Researcher: The target is the glutathione transferase FosA: MARKIFVNLPVQSLERSVAFFTALGFSFNAHFTDETATCMIVADDIFVMLLTHDKFRQFTPKQLCDTTVATEVLVCLSAESRGEVDELVAKAVKAGGSIYKEPMDFGFMYGHSFQDPDGHQWELMFMEPNAVSGNA

The starting design is an 86-residue minibinder: SEKYKLVLENGAEYNKRMLRKIIKKDEDEKERALAKSLLAKVEKNPPEKVLELMAEYGRKSTSKSKDAEKLKDFIRLFSKMAKLYA

The two are predicted to dock like this:
Amino acid sequence: MARKIFVNLPVQSLERSVAFFTALGFSFNAHFTDETATCMIVADDIFVMLLTHDKFRQFTPKQLCDTTVATEVLVCLSAESRGEVDELVAKAVKAGGSIYKEPMDFGFMYGHSFQDPDGHQWELMFMEPNAVSGNA
Amino acid sequence: SEKYKLVLENGAEYNKRMLRKIIKKDEDEKERALAKSLLAKVEKNPPEKVLELMAEYGRKSTSKSKDAEKLKDFIRLFSKMAKLYA
């Protein structure tokens, strides 16, 4: 049985985050959107719930991570090409995110990363096994 | 699957190449010894076992060299990306 994933991330401003991820090409489920929460659609079974800080605090007894000095999580998404990796990172920077490390080029596998406006860290990875075949 | 087999073979070859590079070029004798020990194990094992064996490098390496950091990144990310083809 296939599972679905819902990653919950706290954000300072829903409006800011929606604008940021919309600029990257992600869409949102309007039925799950109010002033405290929204649901970003990453793929058919993959969602990111963006929650205001106050809403997020209702679900945990622990403090929220201070992303100016600490890393909470690395969210890694697969990509379909090197071009998609570079394009998404470029869109992220233009939309108000930042780059925190150099691209990772392993030949048959390529990745890059960005930090969104709330300091959450995202990785994008592409693998092309057929392009590195030495088995011919 | 055939794609998964190819992915594991490519990963094993990348790991072997980087271990050989570290053995030859890393300035830290402890790092070279770790790489040499792992290469010996890796060369005796099939590609799917190599994936498991290379976790030891991630746990034990303390080198800050470009090659060591690149290999640690590869080990972490490759283990996730390979599963897309399992």

How does it sit?

Modeller: All structures and binding effects here are predictions, so experiments could show something different. Binder helices 1 and 4 cover a greasy patch of strands and loops. Phe74, Leu77, Phe78 and Met81 lie against a target surface that includes Phe106, Phe108, Met109, Met125 and Met127. Alongside, binder Asp73 and Arg76 form salt bridges with target Lys101 and Glu123, respectively. This design is our first reference.

Researcher: Should the variant with Val7→Tyr, Asp73→Ile and Leu77→Lys bind worse than the reference?

Modeller: Yes, it is predicted to be far worse, with no reliable placement. Isoleucine cannot keep the salt bridge to target Lys101, and lysine brings charge where leucine met target Met104, Phe106 and Met125. Either could hurt, as could the bulkier tyrosine.

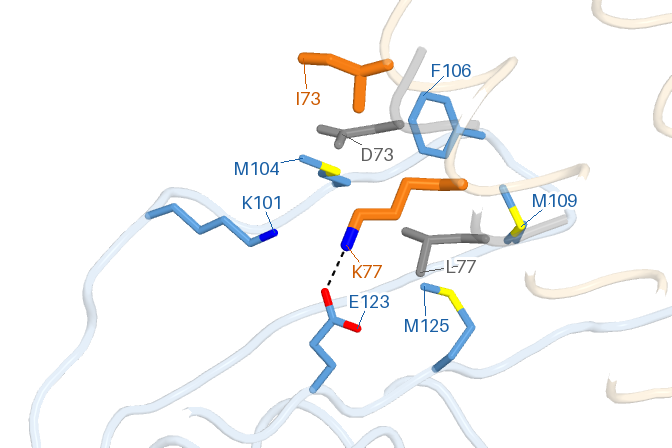
Leu77→Lys and Asp73→Ile near target Lys101, Phe106 and Met125, with old side chains gray, new ones orange and target residues blue. Only one of the repeated predictions is pictured each time, with dashes for its possible hydrogen bonds; the discussion ignores those that don't recur across predictions.

Researcher: Tell me whether Tyr14→His with Tyr85→Phe leaves binding better or worse.

Modeller: Worse, by prediction. His14 still touches target Phe106 and adds Phe108. Phe85, lacking a hydroxyl, loses the hydrogen bond to target Met127's backbone, along with the Pro129 contact. Those losses may explain the drop.

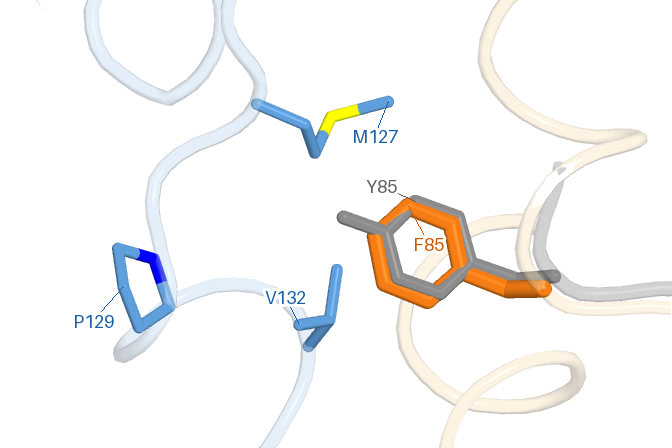
Tyr85→Phe beside target Met127 and Pro129.

Researcher: Would I regret ordering Val7→Ala with Asp73→Glu?

Modeller: No, predicted binding improves, and this becomes the reference. On helix 1, Ala7 meets target Pro129 in place of Met127. The longer Glu73 keeps the bridge to target Lys101, despite nearing the negative Glu123. Binder Leu6 and Leu77 gain contacts with target Asn130 and Met109, respectively. Neither change can be credited alone.

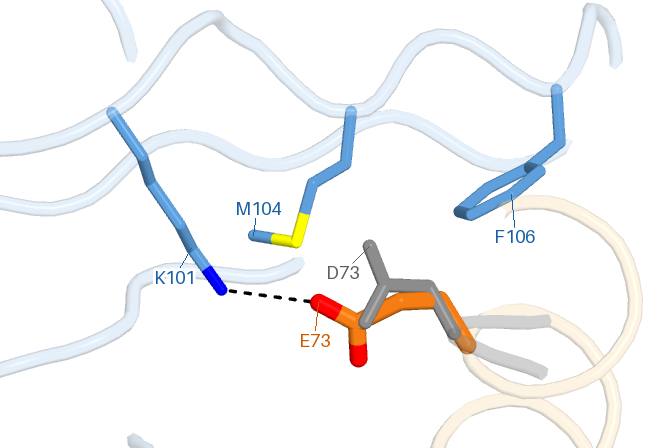
Asp73→Glu with target Lys101, Met104 and Phe106.

Researcher: Could Gly11→Ala with Phe78→Trp boost affinity?

Modeller: No, computed binding falls sharply, and no dependable pose emerges. Gly11 grazes target Phe108, while Phe78 fits against that ring, Met109 and Met127. Enlarging both may overcrowd the spot.

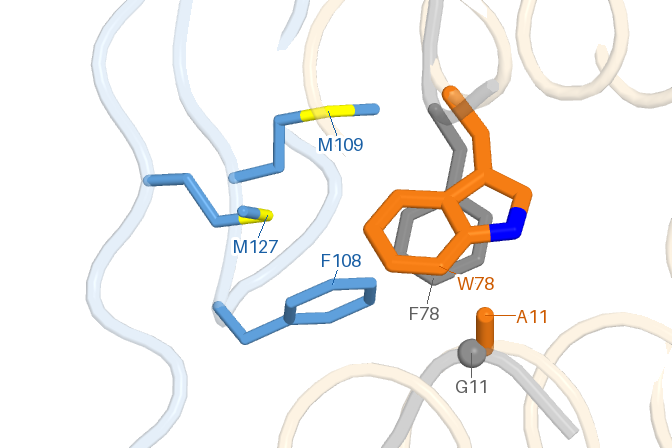
Phe78→Trp and Gly11→Ala near target Phe108, Met109 and Met127.

Researcher: Should Glu9→Leu, Ala68→Ser and Lys80→Gln together weaken binding?

Modeller: No, they are expected to strengthen it, and all three carry forward. Positions 9 and 68 make no lasting target contact, and position 80 only brushes target Cys76, before and after. Binder Glu73 gains target Met104, but the contacts offer little explanation.

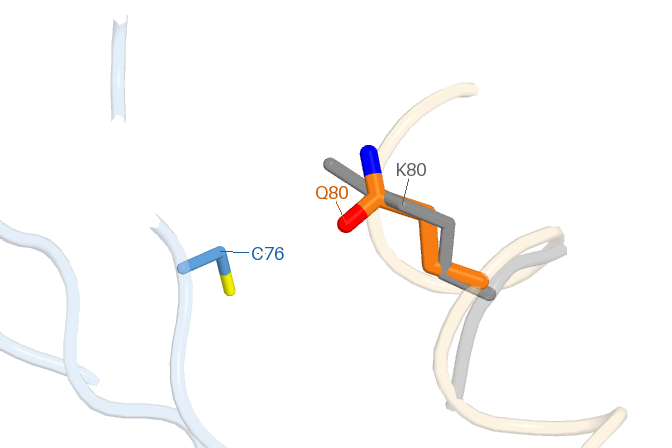
Lys80→Gln beside target Cys76.

Researcher: Is binding better or worse with Ala7→Val and Gly58→Ala?

Modeller: Neither; it is modelled as about equal, so the reference stays. Ala7 touches target Met127 in this reference, and valine adds Pro129, while binder Lys3 loses that proline. Position 58, on helix 3, stays off the interface. The exchanges may simply cancel.

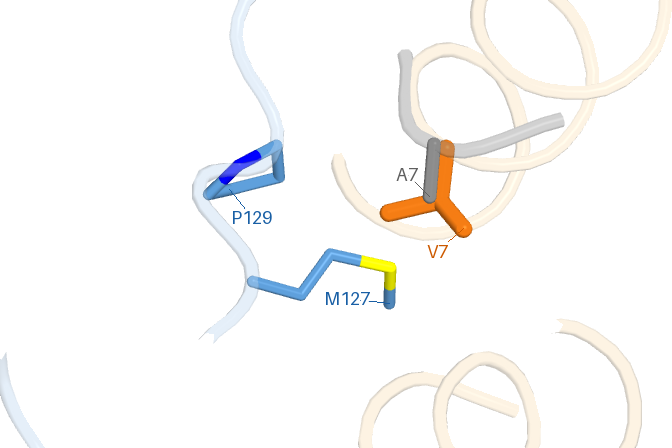
Ala7→Val with target Met127 and Pro129.

Researcher: Would I regret ordering Ala7→Ile, Gly11→Gln and Arg76→Ala?

Modeller: Probably; predicted binding is far worse, and the pose is uncertain. Alanine cannot bridge to target Glu123, and the larger helix 1 residues may crowd target Met127 and Phe108. This trial cannot separate those effects.

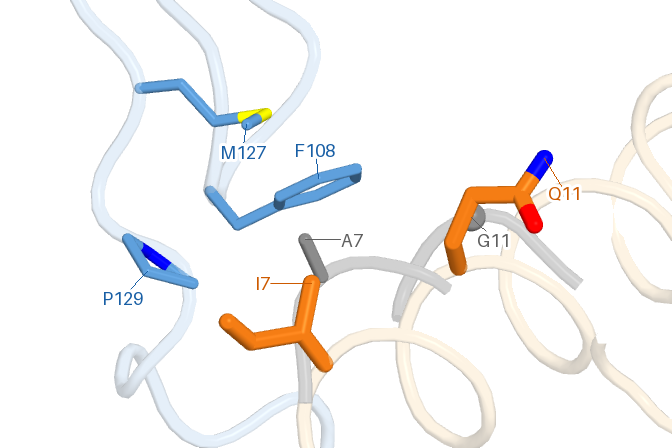
Ala7→Ile and Gly11→Gln laid onto the earlier pose, near target Phe108, Met127 and Pro129.

Researcher: Could Lys3→Leu with Met54→Leu boost binding?

Modeller: Yes, a boost is predicted, making this the reference. Leu3 keeps lysine's contact with target Pro129, and binder Ala7 gains a backbone-to-backbone hydrogen bond with that proline. Leucine may suit the nonpolar ring better, though position 54, off the interface on helix 3, could contribute indirectly.

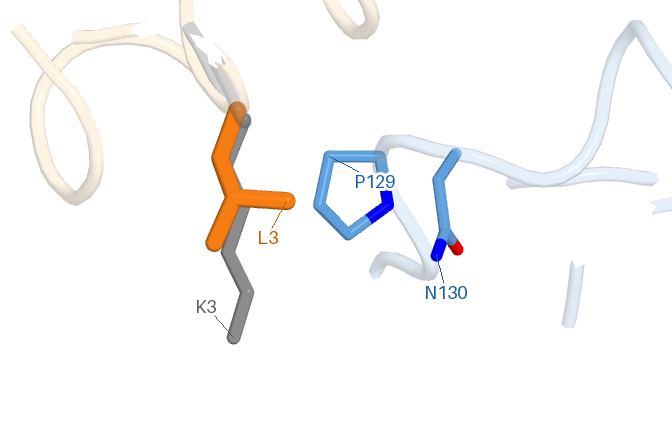
Lys3→Leu beside target Pro129 and Asn130.

Researcher: Should the Ala7→Ile and Asn10→Leu variant bind worse than that?

Modeller: Yes, it is computed to be worse. Ile7 touches target Met127, giving up the packing and hydrogen bond with Pro129. Leu10 still meets target Phe108 and Val132, but cannot make asparagine's hydrogen bonds to the Pro129 and Val132 backbones. Greasy bulk seems a poor substitute for these bonds.

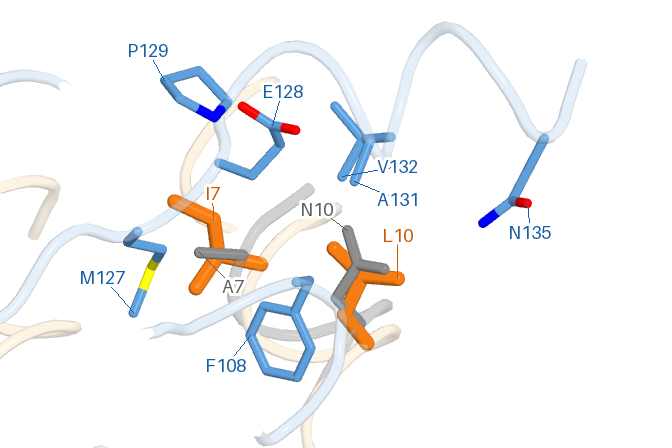
Asn10→Leu and Ala7→Ile among target Phe108, Met127, Pro129 and Val132.

Researcher: Tell me whether Ala7→Ile with Leu77→Gln binds better or worse.

Modeller: Far worse in the prediction, with no trustworthy pose. Glutamine puts a polar amide where leucine rests on target Phe106, Met109 and Met125, and isoleucine may again disturb the bond to target Pro129.

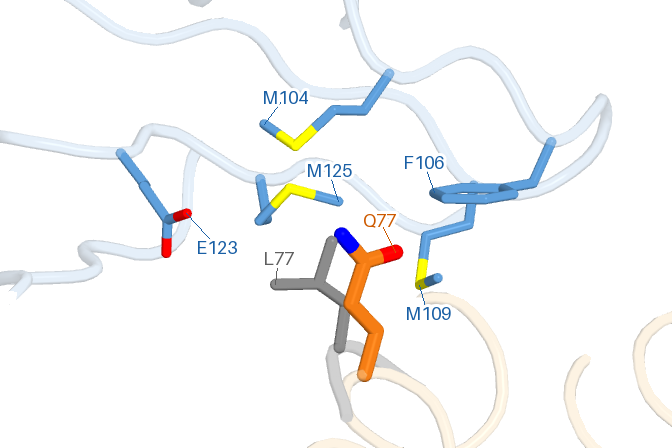
Leu77→Gln laid onto the earlier pose, near target Phe106, Met109 and Met125.

Researcher: Would I regret combining Leu3→Met, Lys70→Glu and Phe78→Trp?

Modeller: Probably; modelled binding gets much worse. Met3 adds target Asn130, but Glu70 loses lysine's hydrogen bond to the target Asp105 backbone and only skims Phe106. Trp78 keeps target Phe108 while losing Met109 and Met127, suggesting the larger ring fits poorly. Binder Ala7's backbone bond also disappears.

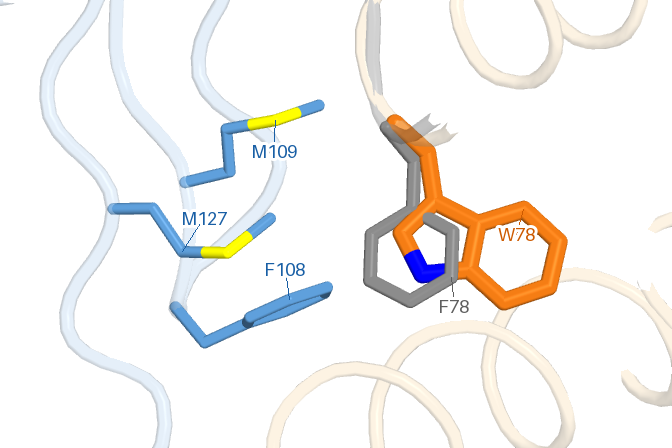
Phe78→Trp with target Phe108, Met109 and Met127.

Researcher: Could Arg76→Met with Phe78→Val raise affinity?

Modeller: No, a large drop is predicted, without a credible placement. Methionine gives up the salt bridge to target Glu123, and valine is probably too short to span target Phe108, Met109 and Met127 as phenylalanine does.

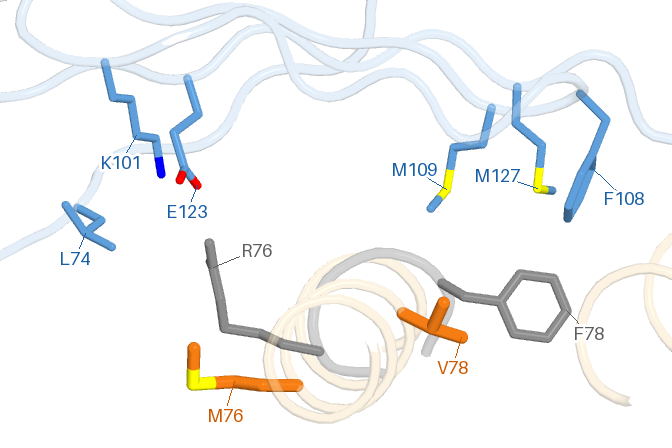
Phe78→Val and Arg76→Met laid onto the earlier pose, near target Phe108, Glu123 and Met127.

Researcher: Should Leu3→Lys, Lys70→Gln and Leu77→His make binding worse?

Modeller: Yes, it is expected to be worse than the reference. Lys3 still meets target Pro129, but binder Ala7 and Asn10 lose their hydrogen bonds to it. Gln70 drops the bond to target Asp105, and the more polar His77 loses target Phe106. The cost may be spread across both helices.

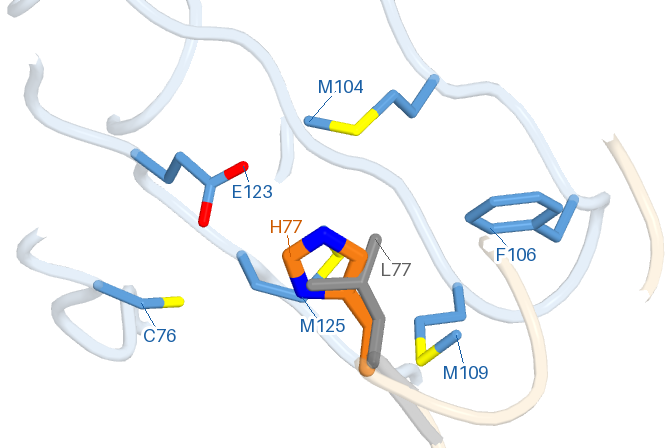
Leu77→His near target Phe106, Met109 and Met125.

Researcher: Does Gly11→His with Leu77→Val leave binding better or worse?

Modeller: Far worse, as computed. His11, like glycine, only grazes target Phe108, and Val77 keeps leucine's partners. Binder Lys70 loses its bond to target Asp105, but the contacts hardly account for so large a fall.

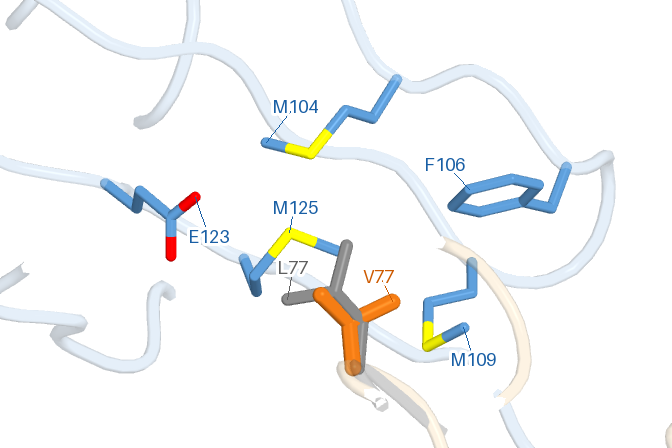
Leu77→Val against target Phe106, Met109 and Met125.

Researcher: Is Tyr14→Trp with Tyr85→Leu something I'd regret ordering?

Modeller: Probably; predicted binding is much weaker. Trp14 still rests on target Phe106, and Leu85 on target Met127 and Pro129, but the hydrogen bond to Met127's backbone is gone. That loss, shared with Phe85 earlier, may contribute, though it leaves the size of the drop unexplained.

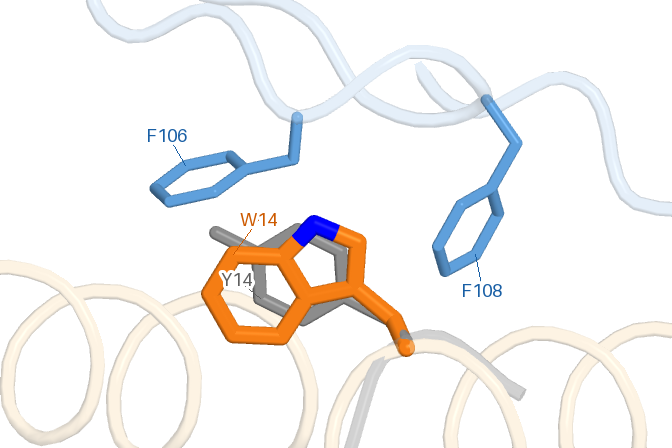
Tyr14→Trp beside target Phe106 and Phe108.

Researcher: Could Leu9→Lys with Glu73→Asp boost binding?

Modeller: No, it is predicted to reduce it. Position 9 has no stable target contact either way. Asp73 keeps the bridge to target Lys101 but loses Met104 and Phe106, although binder Leu77 picks up Met104. Glutamate's extra methylene may supply useful packing, but its effect is not isolated.

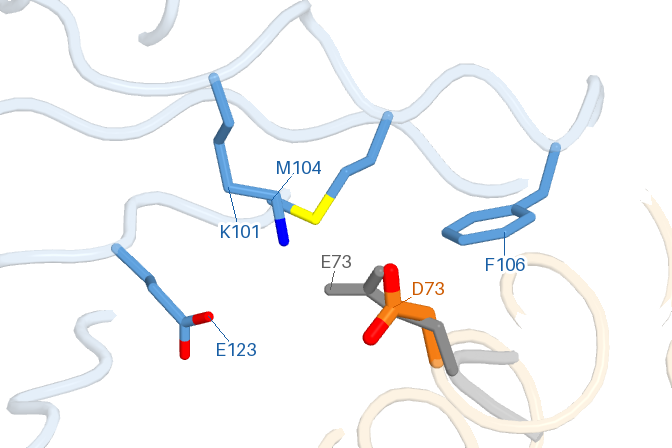
Glu73→Asp with target Lys101, Met104 and Phe106.

Researcher: Which design is best overall?

Modeller: The one carrying Lys3→Leu, Val7→Ala, Glu9→Leu, Met54→Leu, Ala68→Ser, Asp73→Glu and Lys80→Gln. It is predicted to bind far better than the start, with a confidently modelled interface.

Its sequence is: SELYKLALLNGAEYNKRMLRKIIKKDEDEKERALAKSLLAKVEKNPPEKVLELLAEYGRKSTSKSKDSEKLKEFIRLFSQMAKLYA

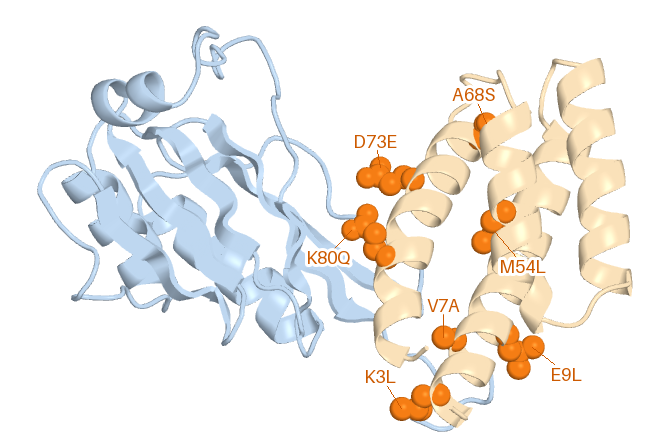
The final complex, with the target pale blue, the binder pale orange and side chains that differ from the start as orange spheres.

Researcher: What does this target want from a binder?

Modeller: The predictions favor a hydrophobic helix 4 face, with Phe74, Leu77, Phe78 and Met81 covering the target's phenylalanines and methionines. Around it they favor Glu73 and Arg76 for salt bridges, and Lys70 and Tyr85 for hydrogen bonds to the target backbone. On helix 1, they favor Leu3 and a small residue at 7 beside target Pro129, Asn10 bonding to that loop, glycine at 11, and Tyr14 against target Phe106.

Because the changes come in groups, each preference is an inference. Still, the predictions argue against polar or shorter residues at binder position 77, larger or smaller ones at 78, added bulk at 11, and trading the surrounding hydrogen bonds and salt bridges for hydrophobic contact alone.